A phenylalanine sits on a loop of the target, just ahead of a helix that mixes greasy side chains with lysines. The target is the catalytic subunit of molybdopterin synthase from Pseudomonadota, and the binder is a nanobody of 122 residues. Every structure and binding effect described here is computed, and none is measured.

Target sequence: MPGKIHVSVTTKPIDITAAHDFVADPAHGAFNSFIGAVRRTNLGKDVVGVSYDVFEPLAEKVLLKLCEKVRDSYGGKINIYLAHYKGRLDVGGISVAIAVSTPHRAESFEACRTLIEELKHSAPIWKQEHYADGDSEWVQGHALCQHGQGDDHKSHIHA

Starting binder: QVQLVESGGGSVQAGGSLRLSCAASGSISSFIYVGWYRQAPGKQRELVAAILDDGETFYADFVKGRFTISRDNAKNTVYLQMNSLKPEDTAVYYCKAFLTLSRDKGTIGYYWGQGTQVTVSS

Predicted complex (target, then binder):
């Protein structure tokens, strides 16, 4: 049977323990996760918080399609939990949690990295930094991921 | 290489209609999702409408039934029919596509078009 996938956009604090419990599988000896949190500094300015605006019905479906393509590339032998926050977070607040489990460790590192790197491009997720001296514009993307110039992106999901 | 080309923009009086097209060129297998976004001067780019590969559609609240997104998979083209246009709809409209590429199993591309201007005069 294909591994299980959970995708959510939530206004509640992300439960890291729930993510780990979801992907646990006796057939999978490797586990990996990425936790993104709001940093105190961005672009040389003092951050007091970040707001995420997410069109969650579309975002959830698009992120699910991303997770499904990753799962298929491992022959279904991966469990995936992906949660993204919607709303205001203070410094240290968790904006994204990704957990994966796979039979062996190489796949877990590769899949986890692919999921966090592709999240920025996948769905209508915008952020606005709240600096001590004023708010930024709303921008597309995720503070924890950096990709090349321009909006175009091509990625190869596990071959 | 893949390019998205928007067309169908222009100037129209309030209450008029325009049909935007977003055509993908190059070696693509399918759209996974296509979204139309717009950006007025001095404002953030915002989602207008989206269509998924299963045909499900999504619309921003300000659309209020005035716009319809559709697609023609044979032409790799997505349309935005815009009716009952208002001056506040004036913006550059961009398509964004999440695509699978031809023959390269597991390859996904994310692309923006260059935009097409829509101007609605009162």

Numbering runs sequentially along each chain, without an antibody scheme. At the start, the binder's second recognition loop, CDR2, covers target F55 and L58 and forms salt bridges with target K61 and K65. CDR1 touches the same helix, while much of CDR3 lies along the target's C-terminal tail. Each trial alters the best binder so far, called the parent.

## Trial 1: positions 105 and 110

Q: Is the interaction likely to be reinforced by K to D at position 105 with Y to K at position 110?

A: No, it is predicted to be undermined, and the parent stays. In CDR3, K105 only grazes target H156, whereas Y110 rests against target H121, S122 and H153. The variant cannot be placed reliably, and neither change can be blamed alone.

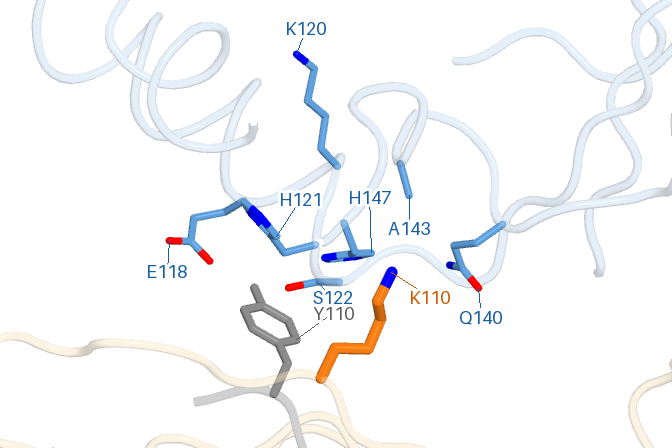
Y to K at position 110, with the old side chain gray, the new one orange, and target residues including E118, H121 and S122 blue. Each close-up shows one of several predicted models, with close polar atoms joined by dashes; the text goes by what most predictions agree on, which may be fewer bonds.

## Trial 2: position 109

Q: True or false: G to Y at position 109 makes a weaker binder.

A: True, predicted binding is far weaker, so glycine stays. This CDR3 residue brushes target H153 and K154, and with tyrosine no dependable pose emerges. The loop may need glycine's small size or backbone freedom here.

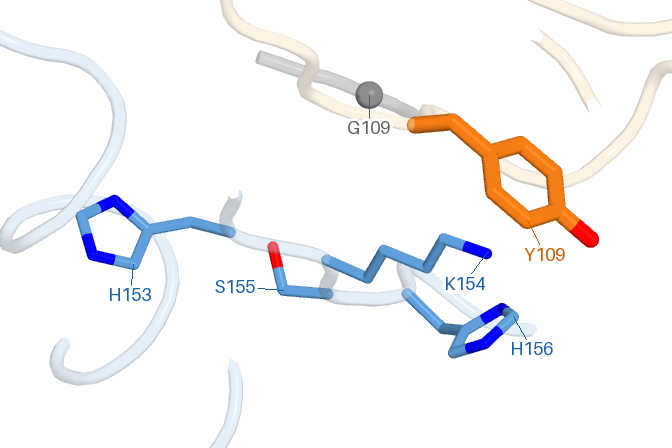
G to Y at position 109, with target H153, K154, S155 and H156.

## Trial 3: position 108

Q: Would the variant with I to F at position 108 be preferred over the parent?

A: Yes, it is predicted to bind better and becomes the parent. Isoleucine lies against target I157, its backbone hydrogen-bonded to that of target S155. Phenylalanine instead meets target L66, K69, V70 and E118, as the binder shifts and its L52 leaves target L58. The broad ring plausibly anchors CDR3 better on these helices than isoleucine does on the tail.

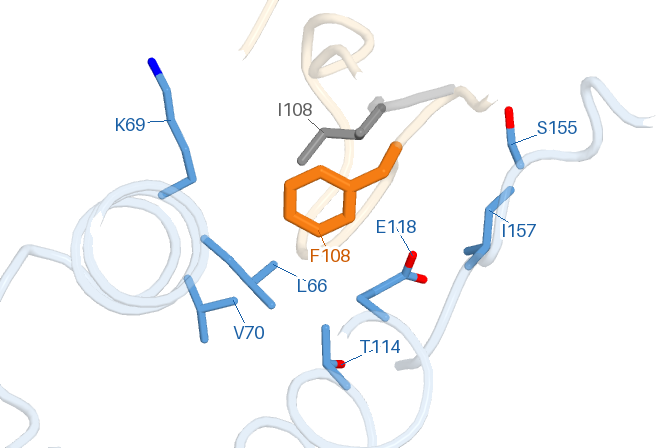
I to F at position 108, with target L66, K69, V70, E118, S155 and I157.

## Trial 4: position 58

Q: Is binding lower or higher after F to Y at position 58?

A: Lower, by prediction, so phenylalanine stays. Either ring lets CDR2 cover target F55, P57 and L58, but tyrosine loses contact with target K61. Its hydroxyl may be poorly accommodated on this largely nonpolar patch.

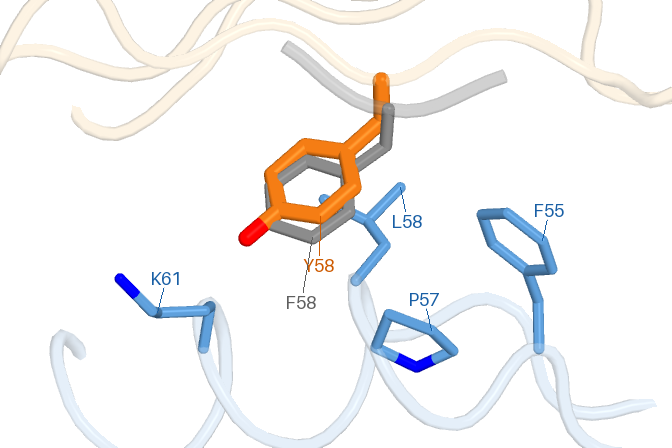
F to Y at position 58, with target F55, P57, L58 and K61.

## Trial 5: positions 103 and 106

Q: Is R to P at position 103 with G to A at position 106 a gain, a loss, or neutral?

A: A predicted gain, and both changes carry forward. Glycine skims target S73 and T114, while alanine settles against target V70 in a shifted pose. Binder residue 103 has no lasting contact before or after. Both changes could stiffen CDR3, and alanine adds nonpolar surface, but their contributions cannot be separated.

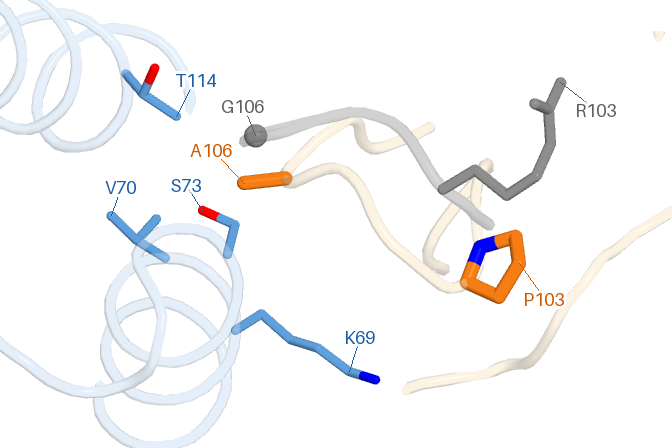
G to A at position 106 and R to P at position 103, with target V70, S73 and T114.

## Trial 6: positions 32, 52 and 53

Q: What is the effect of I to T at position 32, L to A at position 52 and D to Y at position 53?

A: Negative, strongly so in the prediction, and the parent stands. All the original side chains touch target K65, with D53 forming a salt bridge and L52 also reaching target K61. The variant has no trustworthy pose. Lysine offers both a greasy stem and a charged tip, and these changes probably give up the hold on both.

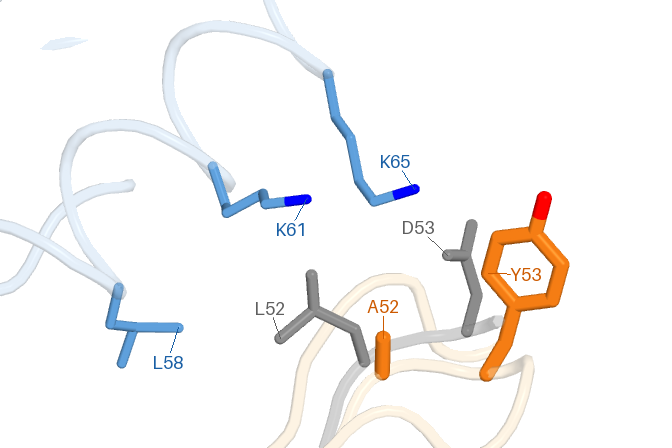
L to A at position 52 and D to Y at position 53, laid onto the parent's pose, with target L58, K61 and K65.

## Trial 7: position 110

Q: Is the interaction likely to be reinforced by Y to I at position 110?

A: No, it is predicted to be badly undermined, and the change is dropped. Tyrosine hydrogen-bonds to target E118 and lies against target H121, S122 and H142. Isoleucine keeps only target H121, and the pose moves. Lost contacts need not be the cause, since a side chain branched next to the backbone may simply fit this part of CDR3 poorly.

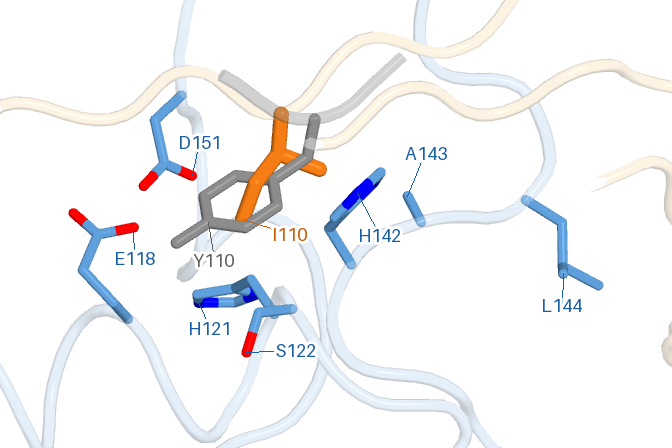
Y to I at position 110, with target E118, H121, S122 and H142.

## Trial 8: positions 59, 98 and 100

Q: True or false: Y to F at position 59, F to A at position 98 and T to I at position 100 together weaken binding.

A: True, modelled binding is far weaker, so the set is discarded. Alanine loses the hold of F98 on target V62 and S122, and residue 100 loosens on target K69. Residue 59 hardly reaches target F55 either way. As the binder shifts, its L52 and Y110 also lose packing. A gap left by the ring at 98 is a plausible cause, though not isolated here.

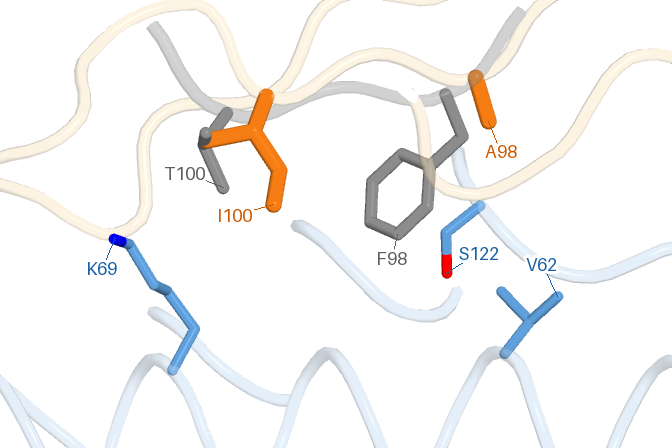
F to A at position 98 and T to I at position 100, with target V62, K69 and S122.

## Trial 9: position 52

Q: Would the variant with L to Q at position 52 be preferred over the parent?

A: No, the parent is predicted to bind far better and is kept. This CDR2 leucine lies along target K61 and K65, and with glutamine the binder finds no convincing placement. A polar amide might seem suited to lysines, but their hydrocarbon stems appear to be what matters here.

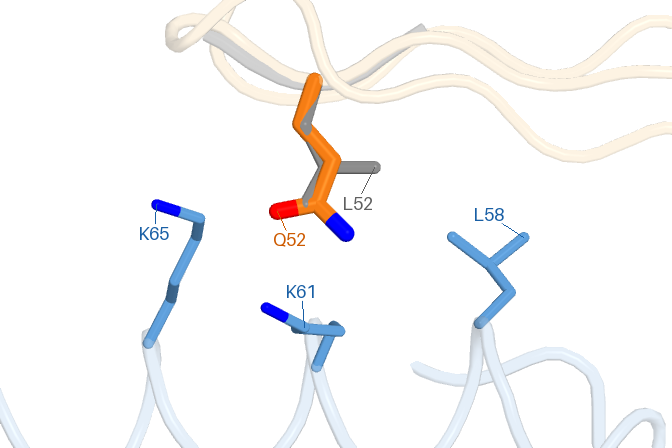
L to Q at position 52, laid onto the parent's pose, with target L58, K61 and K65.

## Trial 10: position 110

Q: Is binding lower or higher after Y to G at position 110?

A: Higher, by prediction, and glycine enters the parent. It gives up tyrosine's packing and its hydrogen bond to target E118, and merely grazes target H121. Yet the pose adjusts so that binder F98 gains target L66 and H121. Removing the side chain may let CDR3 settle in a way that neither tyrosine nor isoleucine allows.

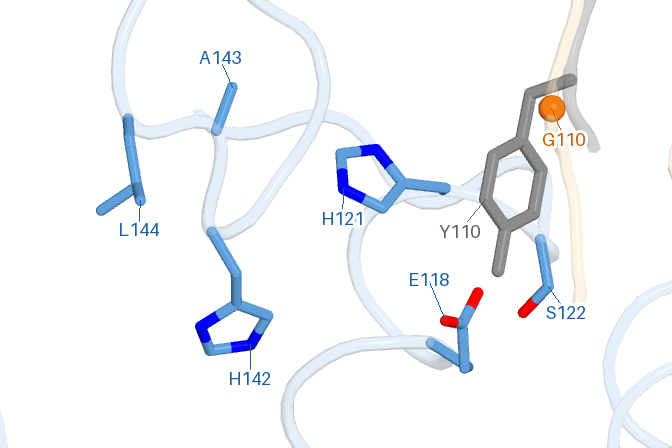
Y to G at position 110, with target E118, H121, S122 and H142.

## Trial 11: positions 30, 34 and 100

Q: Gain, loss, or neutral: S to G at position 30, V to M at position 34 and T to I at position 100?

A: A computed gain, and all three carry forward. CDR1 residues 30 and 34 make no persistent target contact in either form, and residue 100 stays against target K69. Elsewhere, binder I32 gains target V62, and binder K96 gains target P124 and a hydrogen bond to the backbone of target S122, while binder Y37 leaves target W126. The benefit may be indirect, and no single change can claim it.

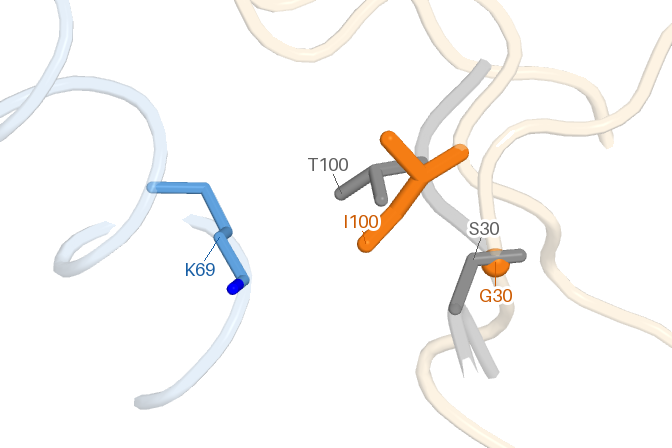
T to I at position 100 and S to G at position 30, with target K69.

## Trial 12: position 50

Q: What is the effect of A to Y at position 50?

A: Negative, by a wide predicted margin, so alanine stays. Both side chains touch target L58, but tyrosine displaces the binder. Despite some new contacts, binder I32, Y33 and Y37 lose target V62, L58 and P124, respectively. This CDR2 site seems to lack room for a ring.

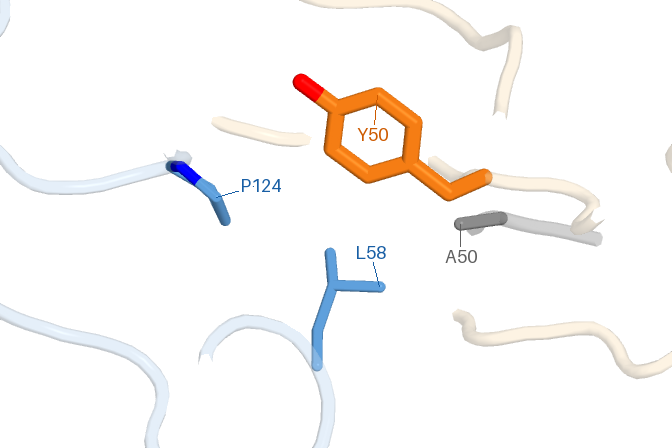
A to Y at position 50, with target L58 and P124.

## Trial 13: positions 32, 59 and 98

Q: Is the interaction likely to be reinforced by I to Y at position 32, Y to V at position 59 and F to Q at position 98?

A: No, it is predicted to suffer greatly, and the parent remains. In a shifted pose, Y32 and Q98 form hydrogen bonds to target S122 and the backbone of target H121, respectively, but both positions lose target V62. Residue 59 loses its faint touch on target F55. The new polar bonds apparently fail to repay lost nonpolar packing, though the changes are not tested separately.

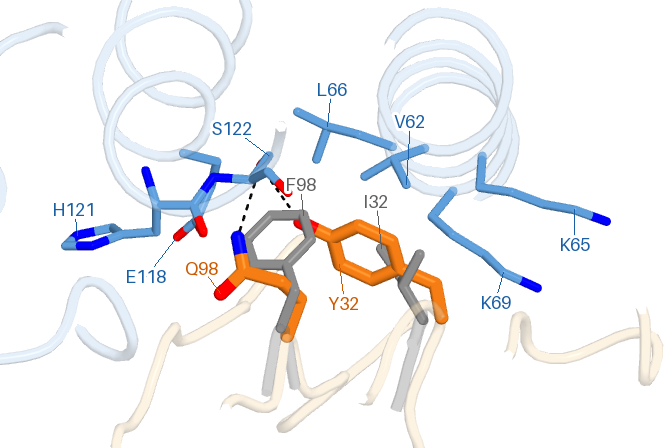
I to Y at position 32 and F to Q at position 98, with target V62, K65, L66, H121 and S122.

## Trial 14: position 98

Q: True or false: F to Y at position 98 makes a weaker binder.

A: True, it is predicted to be weaker, so phenylalanine stays. The original ring touches target V62, L66, H121 and S122. Tyrosine keeps only the serine and hydrogen-bonds to target E118, while binder F108 loses target V70. Satisfying the hydroxyl may draw the ring out of its greasy seat.

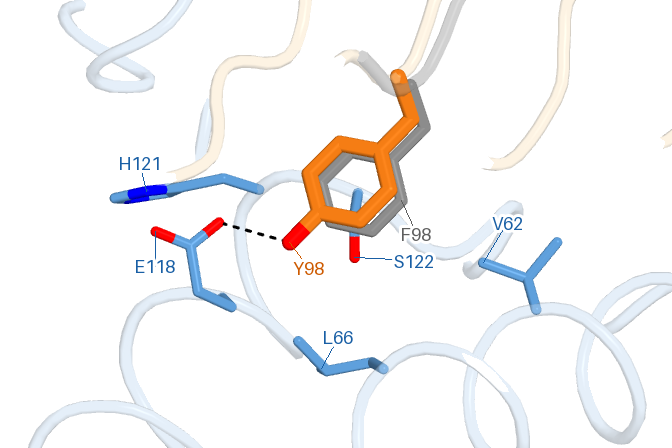
F to Y at position 98, with target V62, L66, E118, H121 and S122.

## Trial 15: positions 52 and 98

Q: Would the variant with L to F at position 52 and F to L at position 98 be preferred over the parent?

A: No, the parent is expected to bind better and is retained. As the pose shifts, F52 adds target L58 and V62 to its lysine contacts, but L98 holds only target S122. Extra packing from CDR2 may not offset the retreat in CDR3, or the larger residue at 52 may itself disturb the fit.

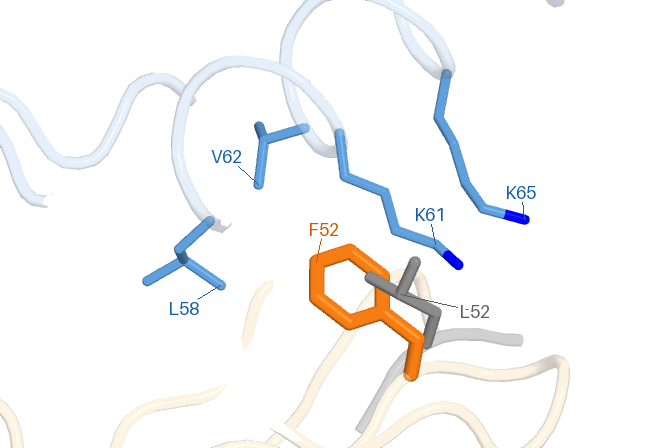
L to F at position 52, with target L58, K61, V62 and K65.

## Trial 16: positions 59, 108 and 110

Q: Is binding lower or higher after Y to H at position 59, F to I at position 108 and G to E at position 110?

A: Far lower, by prediction, and none is kept. The parent's Y59 and G110 scarcely touch the target, while its F108 sits on target L66, K69, V70 and E118. The variant has no reliable pose to inspect. Undoing the change from trial 3 and replacing a helpful glycine with a charged residue could both contribute.

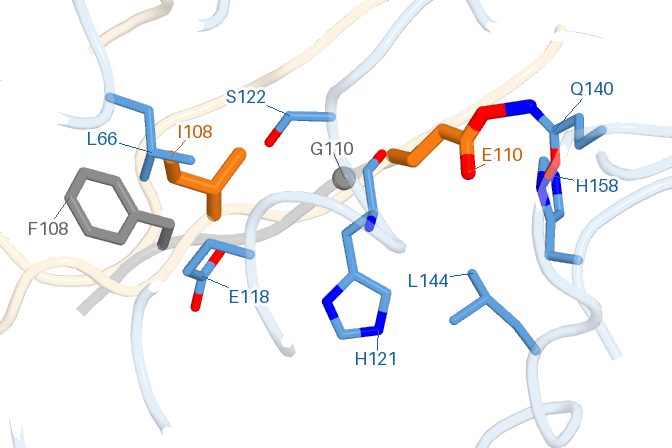
F to I at position 108 and G to E at position 110, with target L66, E118, H121 and S122.

## Trial 17: position 106

Q: Is A to M at position 106 a gain, a loss, or neutral?

A: A predicted loss, so alanine stays. Methionine leaves target V70 for target S73, Y74 and T114. Binder F108 also loses target V70, and binder K96 loses target S122 and P124. The longer side chain seems to win its contacts at the expense of the rest of CDR3.

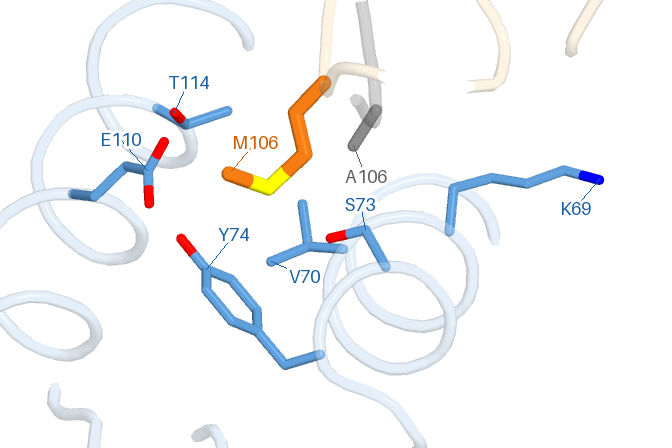
A to M at position 106, with target V70, S73, Y74 and T114.

## Trial 18: positions 98 and 108

Q: What is the effect of F to Y at position 98 with F to V at position 108?

A: Negative, with a large predicted drop, and the parent holds. The two phenylalanines share target L66 and between them cover target V62 and V70. The variant cannot be positioned with confidence. Tyrosine alone costs less in trial 14, which suggests that shrinking residue 108 adds to the harm.

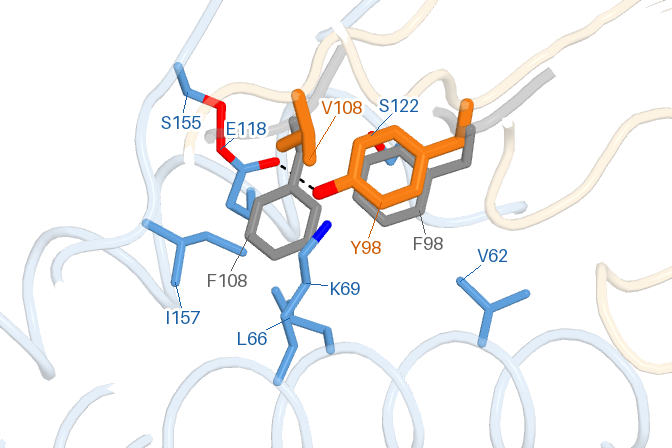
F to Y at position 98 and F to V at position 108, with target V62, L66, K69, E118 and S122.

## What the target favors

The best design is the one from trial 11, predicted to bind far better than the start and modelled with a confident interface. It carries G30, M34, I100, P103, A106, F108 and G110.

Final binder: QVQLVESGGGSVQAGGSLRLSCAASGSISGFIYMGWYRQAPGKQRELVAAILDDGETFYADFVKGRFTISRDNAKNTVYLQMNSLKPEDTAVYYCKAFLILSPDKATFGGYWGQGTQVTVSS

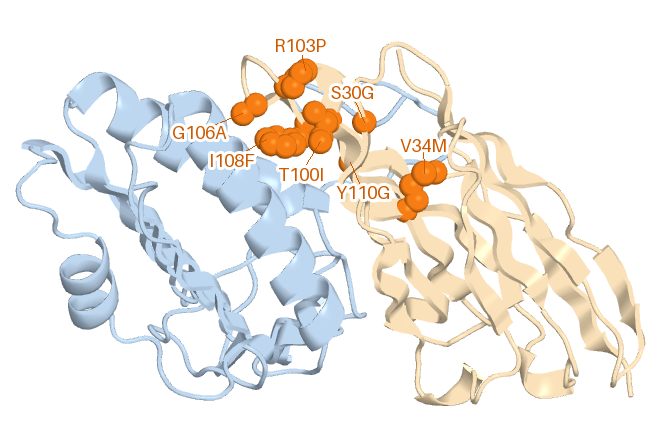
The final complex, with the target pale blue, the binder pale orange, and side chains that differ from the start as orange spheres.

The predictions favor phenylalanines at binder positions 98 and 108, covering target V62, L66 and V70, and at position 58, covering target F55, P57 and L58. Around target K61 and K65, the favored design combines nonpolar I32 and L52 with acidic D53, D54 and E56, matching both stem and charge. Binder Y33 and K96 add hydrogen bonds to the backbone around target S122, though neither is varied here.

Small residues are favored nearby in the binder: alanine at 50 and 106, and glycine at 109 and 110. The predictions argue against bulk at those sites, a hydroxyl on the rings at 58 and 98, a polar residue at 52, and smaller side chains at 98 or 108. A new contact is worth judging by what it does to the packing around it.